# Mutating a minibinder against Arabidopsis pectinesterase inhibitor 2

The target was pectinesterase inhibitor 2 from Arabidopsis thaliana.

Target sequence: QVADIKAICGKAKNQSFCTSYMKSNPKTSGADLQTLANITFGSAQTSASEGFRKIQSLVKTATNPTMKKAYTSCVQHYKSAISSLNDAKQSLASGDGKGLNIKVSAAMEGPSTCEQDMADFKVDPSAVKNSGDFQNICGIVLVISNMM

Starting binder sequence: SKRKRLRKKFRKALKAGDRERAMELAKELIALVDPKLQAKLEAEEKDTDAPVFFANLVYETLQATRQ

Predicted structure:
């Protein structure tokens, strides 16, 4: 059965992001719910991995001690998020919406805390620009997980 | 402080997969830091499927509880 993308995005916290995301990915057109879950979860994993690599690079190149501390803190937060997403793979594969929901929710904690740490150190958060996108993608996954 | 203790417990409950405990802690955190948001979320809970509400609650808690 074809999933109702408008219904899904209507439940998302950031509805405009959800609509744009779905339109930008041609594989979502005509997809069933499990396929949408697979696509959106994969996007969350990619976003977390990209954020992790960017933060690791920033730690290596930072010359300002305050910036280096902020980036180093974020490495741990992204590592935790990736671990939580890895734990969620079994839930995704088995169609366990409740397990997927809680584990993806746990994954959101890492980049969110990183963003807060950046603000506390007065470091420009544009260095991890996909943190907001990660949270928005996870929000879509969470909506889909509740329908599974 | 009370905020820091609750936040640590909330993170542990999420990692452990304890949804019921995580929801209780998130509500306590929101009540402590943002009573207007608490009232808004209480109203939304009445009109929202429980799993969807939980996801929204986690999101709002992470945004509201700065270090």
């Amino acid at each position: 059965q074809v999933a109702d993308i408008k219904a899904i995005c209507g439940k998302a916290k950031n509805q405009s992001f959800c609509t744009s995301y779905m339109k930008s990915n041609p594989k979502t057109s005509g997809a069933d719910l499990q396929t949408l879950a697979n696509i959106t979860f994969g996007s969350a994993q990619t976003s977390a991995s990209e954020g992790f690599r960017k933060i690791q690079s920033l730690v290596k190149t930072a010359t300002n001690p305050t910036m280096k501390k902020a980036y180093t803190s974020c490495v741990q937060h992204y590592k935790s998020a990736i671990s939580s997403l890895n734990d969620a793979k079994q839930s995704l594969a088995s169609g366990d919406g409740k397990g997927l929901n809680i584990k993806v929710s746990a994954a959101m904690e890492g980049p969110s805390t990183c963003e807060q740490d950046m603000a506390d150190f007065k470091v420009d958060p544009s260095a991890v620009k996909n943190s907001g996108d990660f949270q928005n993608i996870c929000g879509i996954v969470l909506v889909i997980s509740n329908m599974m | 402080s009370k905020r820091k203790r609750l936040r640590k417990k909330f993170r542990k409950a999420l990692k452990a997969g304890d949804r019921e405990r995580a929801m209780e802690l998130a509500k306590e955190l929101i009540a402590l830091v943002d009573p207007k948001l608490q009232a808004k979320l209480e109203a939304e809970e009445k009109d929202t499927d429980a799993p969807v509400f939980f996801a929204n609650l986690v999101y709002e808690t992470l945004q509201a509880t700065r270090q």

All structures and effects on binding described here came from computation, and none was measured.

## Candidate 1: arginine 11 to lysine, arginine 19 to histidine

The mutations replaced Arg11 in the binder's first helix and Arg19 in its second. The starting design could not be placed reliably on the target, so neither had assignable contacts. Predicted binding was weaker. The placement remained uncertain, leaving no structural explanation, and the starting design stayed as the parent sequence.

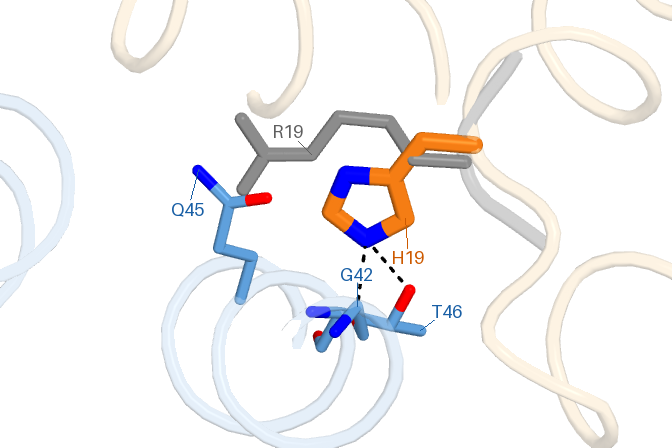
Arginine 19 to histidine near target Gly42, Gln45 and Thr46, with the old binder overlaid on the new pose, the old side chain gray, the new one orange and target residues blue. The close-ups each come from a single predicted structure, whose polar contacts are dashed; the discussion ignores those that don't recur across predictions.

## Candidate 2: proline 51 to glutamine, alanine 55 to serine

Pro51 and Ala55, in the binder's fourth helix, likewise had no dependable contacts. Predicted binding improved, and this candidate became the parent sequence. Gln51 lay against target Lys98 and Asn146, hydrogen bonding to the latter, while Ser55 hydrogen bonded to target Asn101 and Asn146. Polar side chains probably suited these asparagines, and removing proline may have steadied the helix, but neither mutation was tested alone.

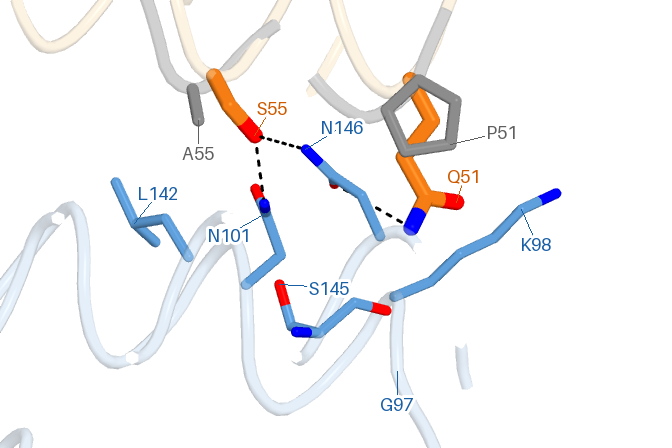
Proline 51 to glutamine and alanine 55 to serine, with target residues including Lys98, Asn101 and Asn146.

## Candidate 3: valine 52 to phenylalanine, glutamine 63 to leucine

In the fourth helix, binder Val52 grazed target Asn146, and binder Gln63 just reached target Gln135. Predicted binding was essentially unchanged, and neither mutation was kept. Phe52 rested against target Lys11 and Asn146, Leu63 still only brushed Gln135, and contacts were both gained and lost elsewhere. Extra hydrophobic surface at these peripheral positions apparently offered no net benefit.

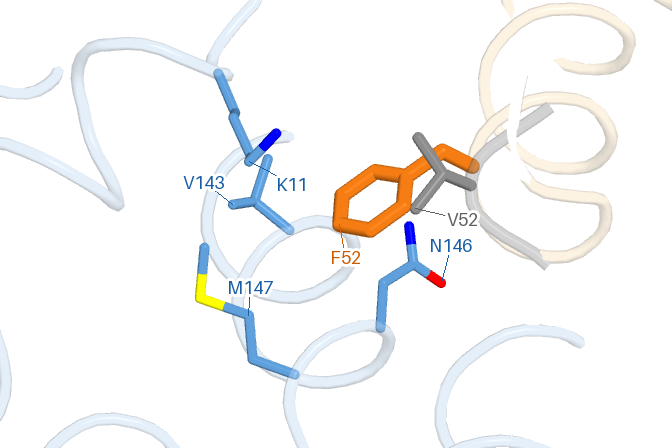
Valine 52 to phenylalanine, with target Lys11, Val143, Asn146 and Met147.

## Candidate 4: glutamine 51 to histidine, phenylalanine 54 to tyrosine

Binder Gln51 had touched target Lys98 and hydrogen bonded to Asn146, while binder Phe54, a helical turn away, lay against target Ile102. The modelled interaction got much weaker, and the parent sequence was retained. The binder no longer had a well-defined position. Histidine may have failed to reproduce glutamine's bonding geometry, or the tyrosine hydroxyl may have suited the nonpolar contact poorly.

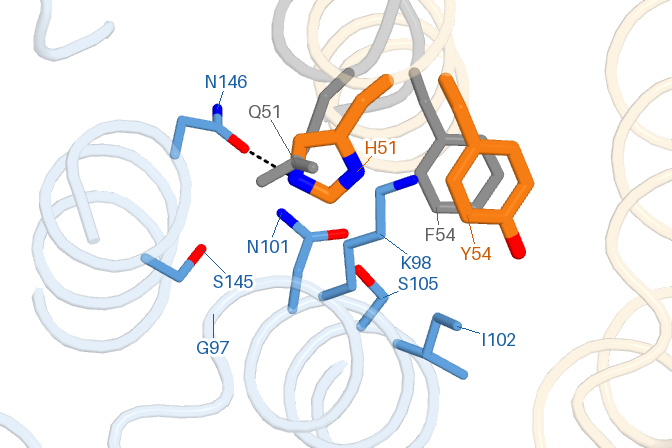
Glutamine 51 to histidine and phenylalanine 54 to tyrosine, with target residues including Lys98, Ile102 and Asn146.

## Candidate 5: tyrosine 59 to tryptophan

Tyr59, in the binder's fourth helix, had rested on target Lys13 and Met108. Predicted affinity increased greatly, and the mutation was carried forward. Trp59 lay against target Lys13, Gln135, Asn136 and Gly139, and binder Arg66 gained a hydrogen bond to Gln135. The larger ring probably covered this patch more fully, using the room left by glycine's lack of a side chain.

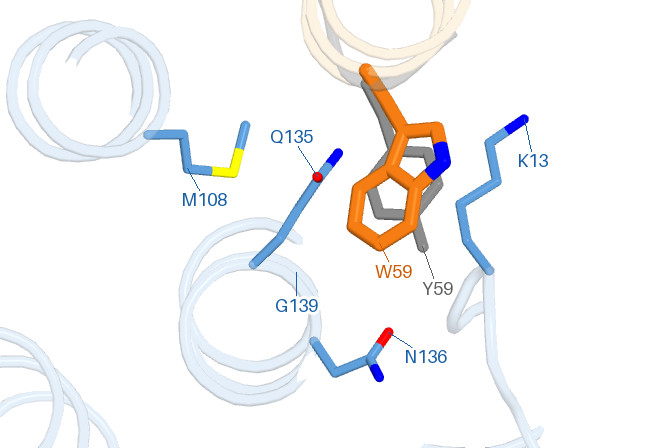
Tyrosine 59 to tryptophan, with target Lys13, Met108, Gln135, Asn136 and Gly139.

## Candidate 6: tryptophan 59 to aspartate

Aspartate replaced the binder ring that spanned target Lys13, Gln135, Asn136 and Gly139. Predicted binding was sharply reduced, so Trp59 stayed. No trustworthy arrangement of the complex emerged. A short, charged side chain presumably could not replace the ring's broad surface, even with a target lysine nearby.

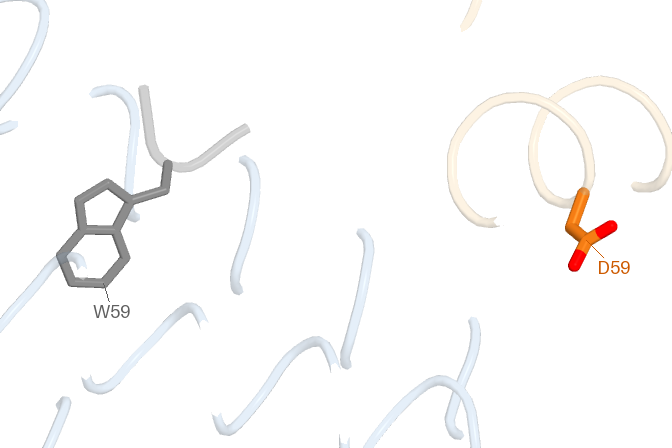
Tryptophan 59 to aspartate, with the old binder overlaid on the new pose and no target residues drawn.

## Candidate 7: aspartate 47 to lysine, valine 52 to alanine

Asp47, in the binder's third helix, had no consistent target partner, while binder Val52 sat against target Asn146. Predicted affinity stayed about level, and the pair was not adopted. Lys47 also lacked a steady partner, and Ala52 only skimmed Asn146. Tolerance of both a charge reversal and a smaller side chain suggested that neither position contributed much.

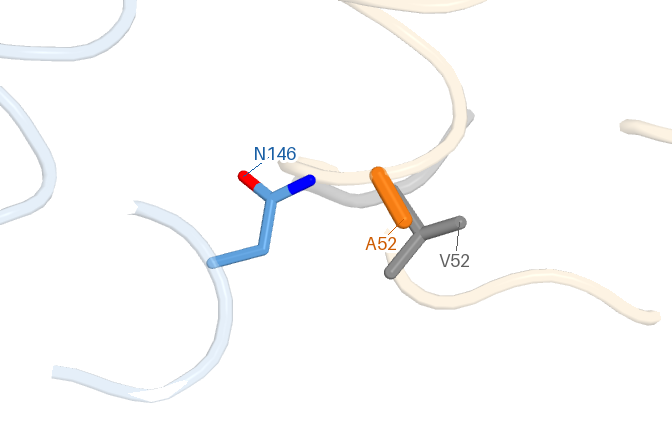
Valine 52 to alanine, with target Asn146.

## Candidate 8: glutamate 60 to tyrosine

Glu60, in the binder's fourth helix, had formed a salt bridge with target Lys13. The mutation left predicted binding about the same and was not kept. Tyr60 lay along Lys13 and hydrogen bonded to it, as binder Asn56 gained its own hydrogen bond to that lysine. These contacts may have offset the lost charge pairing.

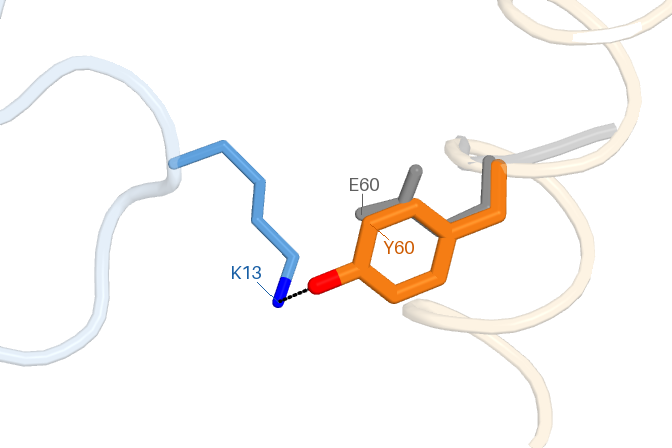
Glutamate 60 to tyrosine, with target Lys13.

## Candidate 9: lysine 15 to serine

From the first helix, binder Lys15 had hydrogen bonded to target Ser80 and Ser84. Predicted affinity decreased, and the lysine was retained. Ser15 made only glancing contact with target Ser84, Lys103 and Ala106. It was probably too short to bond with the hydroxyls that lysine had reached.

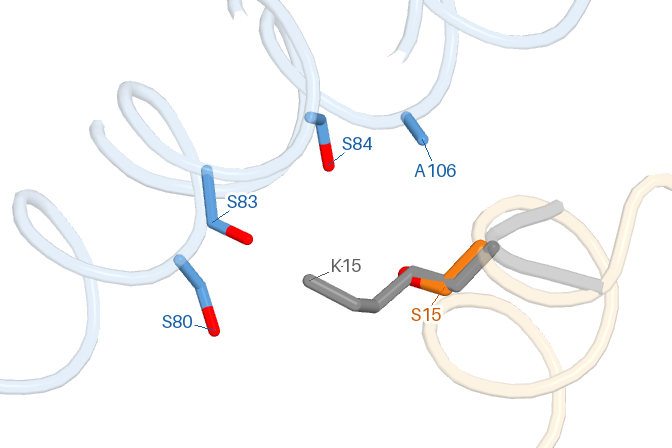
Lysine 15 to serine, with target Ser80, Ser83, Ser84 and Ala106.

## Candidate 10: arginine 11 to histidine, valine 58 to methionine

Binder Arg11 had leaned on target Glu109, and Val58, in the binder's fourth helix, on target Ser105. The modelled interaction got weaker, and both mutations were dropped. Each new residue kept its partner, and His11 added hydrogen bonds to target Ser80 and Glu109. However, binder Arg7 traded its salt bridge to Glu109 and hydrogen bond to target Ser112 for packing contacts, and binder Lys15 lost its bond to Ser80. Disturbing this polar network may have outweighed the gains, though the two mutations' effects could not be separated.

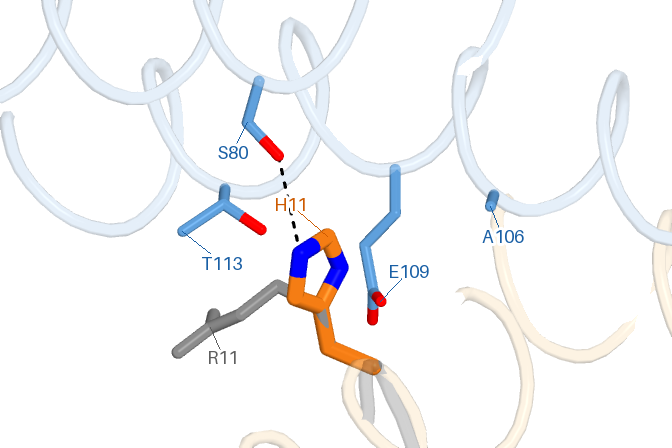
Arginine 11 to histidine, with target Ser80, Ala106, Glu109 and Thr113.

## Candidate 11: valine 58 to isoleucine, tryptophan 59 to lysine

Binder Val58 had contacted target Ser105, and its neighbour Trp59 had covered target Lys13, Gln135, Asn136 and Gly139. Predicted binding was far weaker, leaving the parent sequence in place. The binder could no longer be positioned with confidence. Loss of the ring was the likelier cause, given the aspartate result, although isoleucine may have contributed.

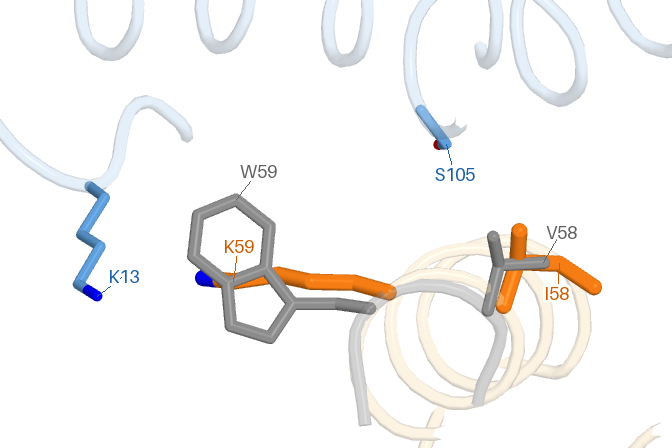
Valine 58 to isoleucine and tryptophan 59 to lysine near target Lys13 and Ser105, with the old binder overlaid on the new pose.

## Candidate 12: valine 52 to alanine, arginine 66 to lysine

Binder Val52 had touched target Asn146. Arg66, in the binder's terminal loop, had made a salt bridge to target Glu115 and a hydrogen bond to Gln135. Predicted binding improved slightly, and both mutations entered the parent sequence. Ala52 still met Asn146, while Lys66 kept the salt bridge and settled against Glu115 without bonding to Gln135. Binder Arg19 and Asn56 gained hydrogen bonds to target Asn101 and Lys13, respectively, but those had also appeared in candidates with unchanged predicted binding. The contacts did not clearly explain the small gain.

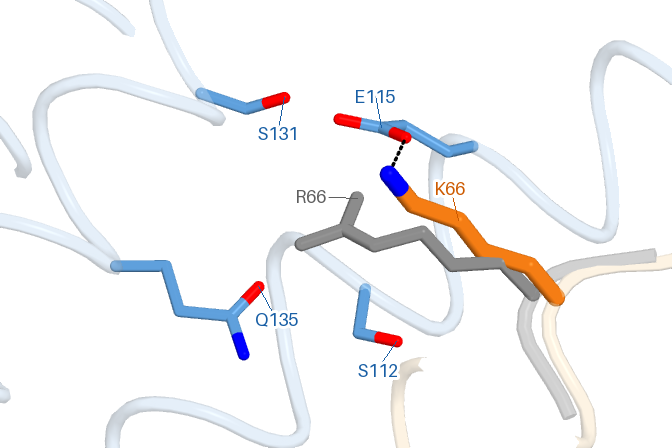
Arginine 66 to lysine, with target Ser112, Glu115, Ser131 and Gln135.

## Candidate 13: threonine 65 to methionine

At the end of the fourth helix, binder Thr65 had hydrogen bonded through its backbone to target Gln116. There was little change in predicted affinity, and threonine stayed. Met65 only brushed Gln116, while binder Arg7 exchanged hydrogen bonds with target Ser112 and Thr113 for salt bridges with target Asp117 and Asp120. Gains and losses may have cancelled out.

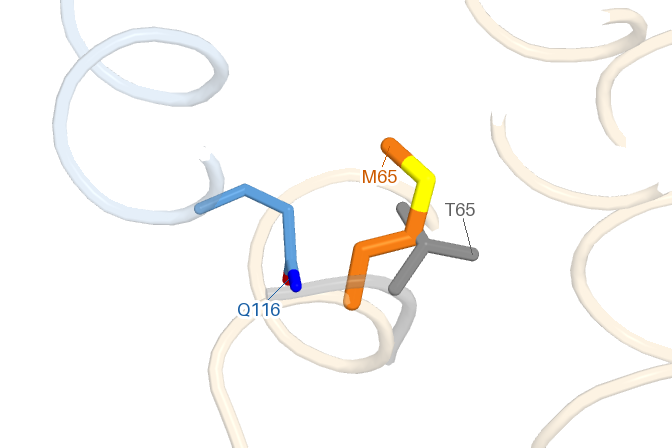
Threonine 65 to methionine, with target Gln116.

## Candidate 14: lysine 66 to serine

Binder Lys66 had lain against target Glu115 in a salt bridge. Predicted binding was effectively unchanged, and the mutation was set aside. Ser66 scarcely reached target Glu115 and Gln116. The salt bridge thus seemed dispensable, perhaps because charge pairs near a mobile chain end add little.

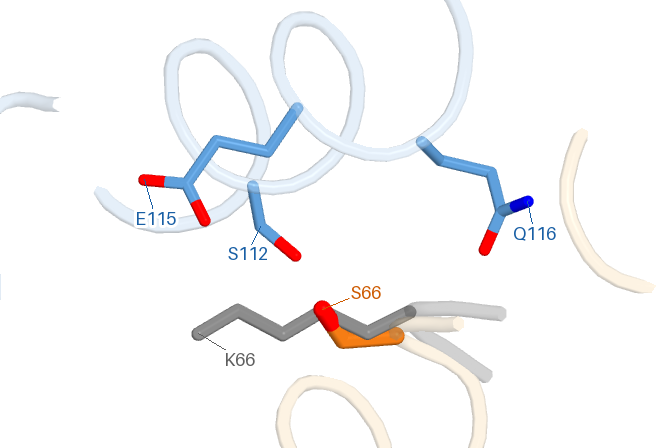
Lysine 66 to serine, with target Ser112, Glu115 and Gln116.

## Candidate 15: glutamate 60 to aspartate

This mutation shortened the acidic binder side chain paired with target Lys13. The modelled interaction got slightly stronger, and aspartate was kept. Asp60 preserved the salt bridge, while binder Asn56 switched from hydrogen bonding with Lys13 to resting against it. The shorter side chain may have lost less freedom on pairing, though the contacts did not establish this.

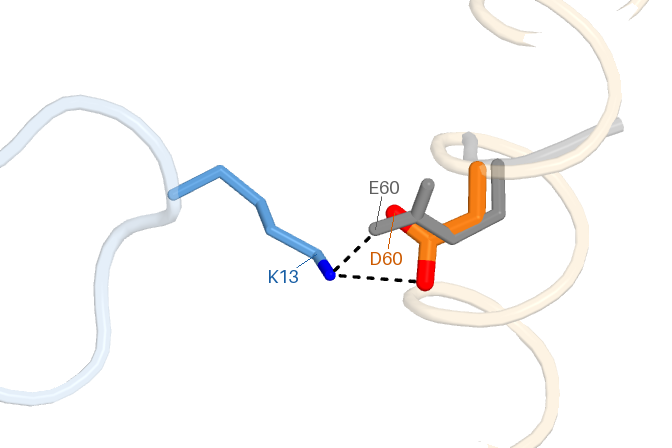
Glutamate 60 to aspartate, with target Lys13.

## The final design and what the predictions favored

Candidate 15 was the best design overall, with far stronger predicted binding than the start. It carried the new residues Gln51, Ala52, Ser55, Trp59, Asp60 and Lys66.

Final binder sequence: SKRKRLRKKFRKALKAGDRERAMELAKELIALVDPKLQAKLEAEEKDTDAQAFFSNLVWDTLQATKQ

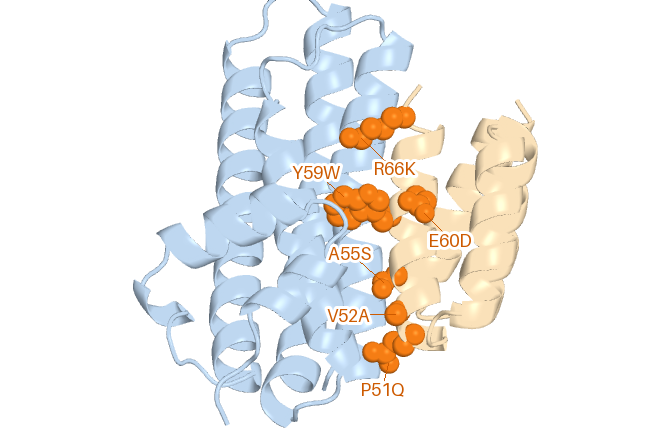
The final complex, with the target pale blue, the binder pale orange and side chains that differ from the start as orange spheres.

The predictions favored an interface centred on the binder's fourth helix. The clearest preference was a large aromatic at position 59, where tryptophan finally covered target Lys13, Met108, Gln135, Asn136 and Gly139. The hydrogen-bonding binder pair Gln51 and Ser55 suited target Asn101 and Asn146, alongside binder Phe54 on target Ile102. Binder Val58 met target Ser105, and the untested binder Leu62 covered target Met108, Glu109 and Ser112. A short acid at binder position 60 was mildly preferred opposite target Lys13.

On the binder's first helix, the predictions favored keeping long, basic side chains: Lys15 toward target Ser80 and, less certainly, Arg11 toward target Glu109. Binder positions 47, 52, 63, 65 and 66 tolerated the replacements tried. The changes to avoid, as modelled, were a charged residue at binder position 59 and a short one at 15. Histidine 51 with tyrosine 54, and histidine 11 with methionine 58, were also disfavored, but were tested only as pairs.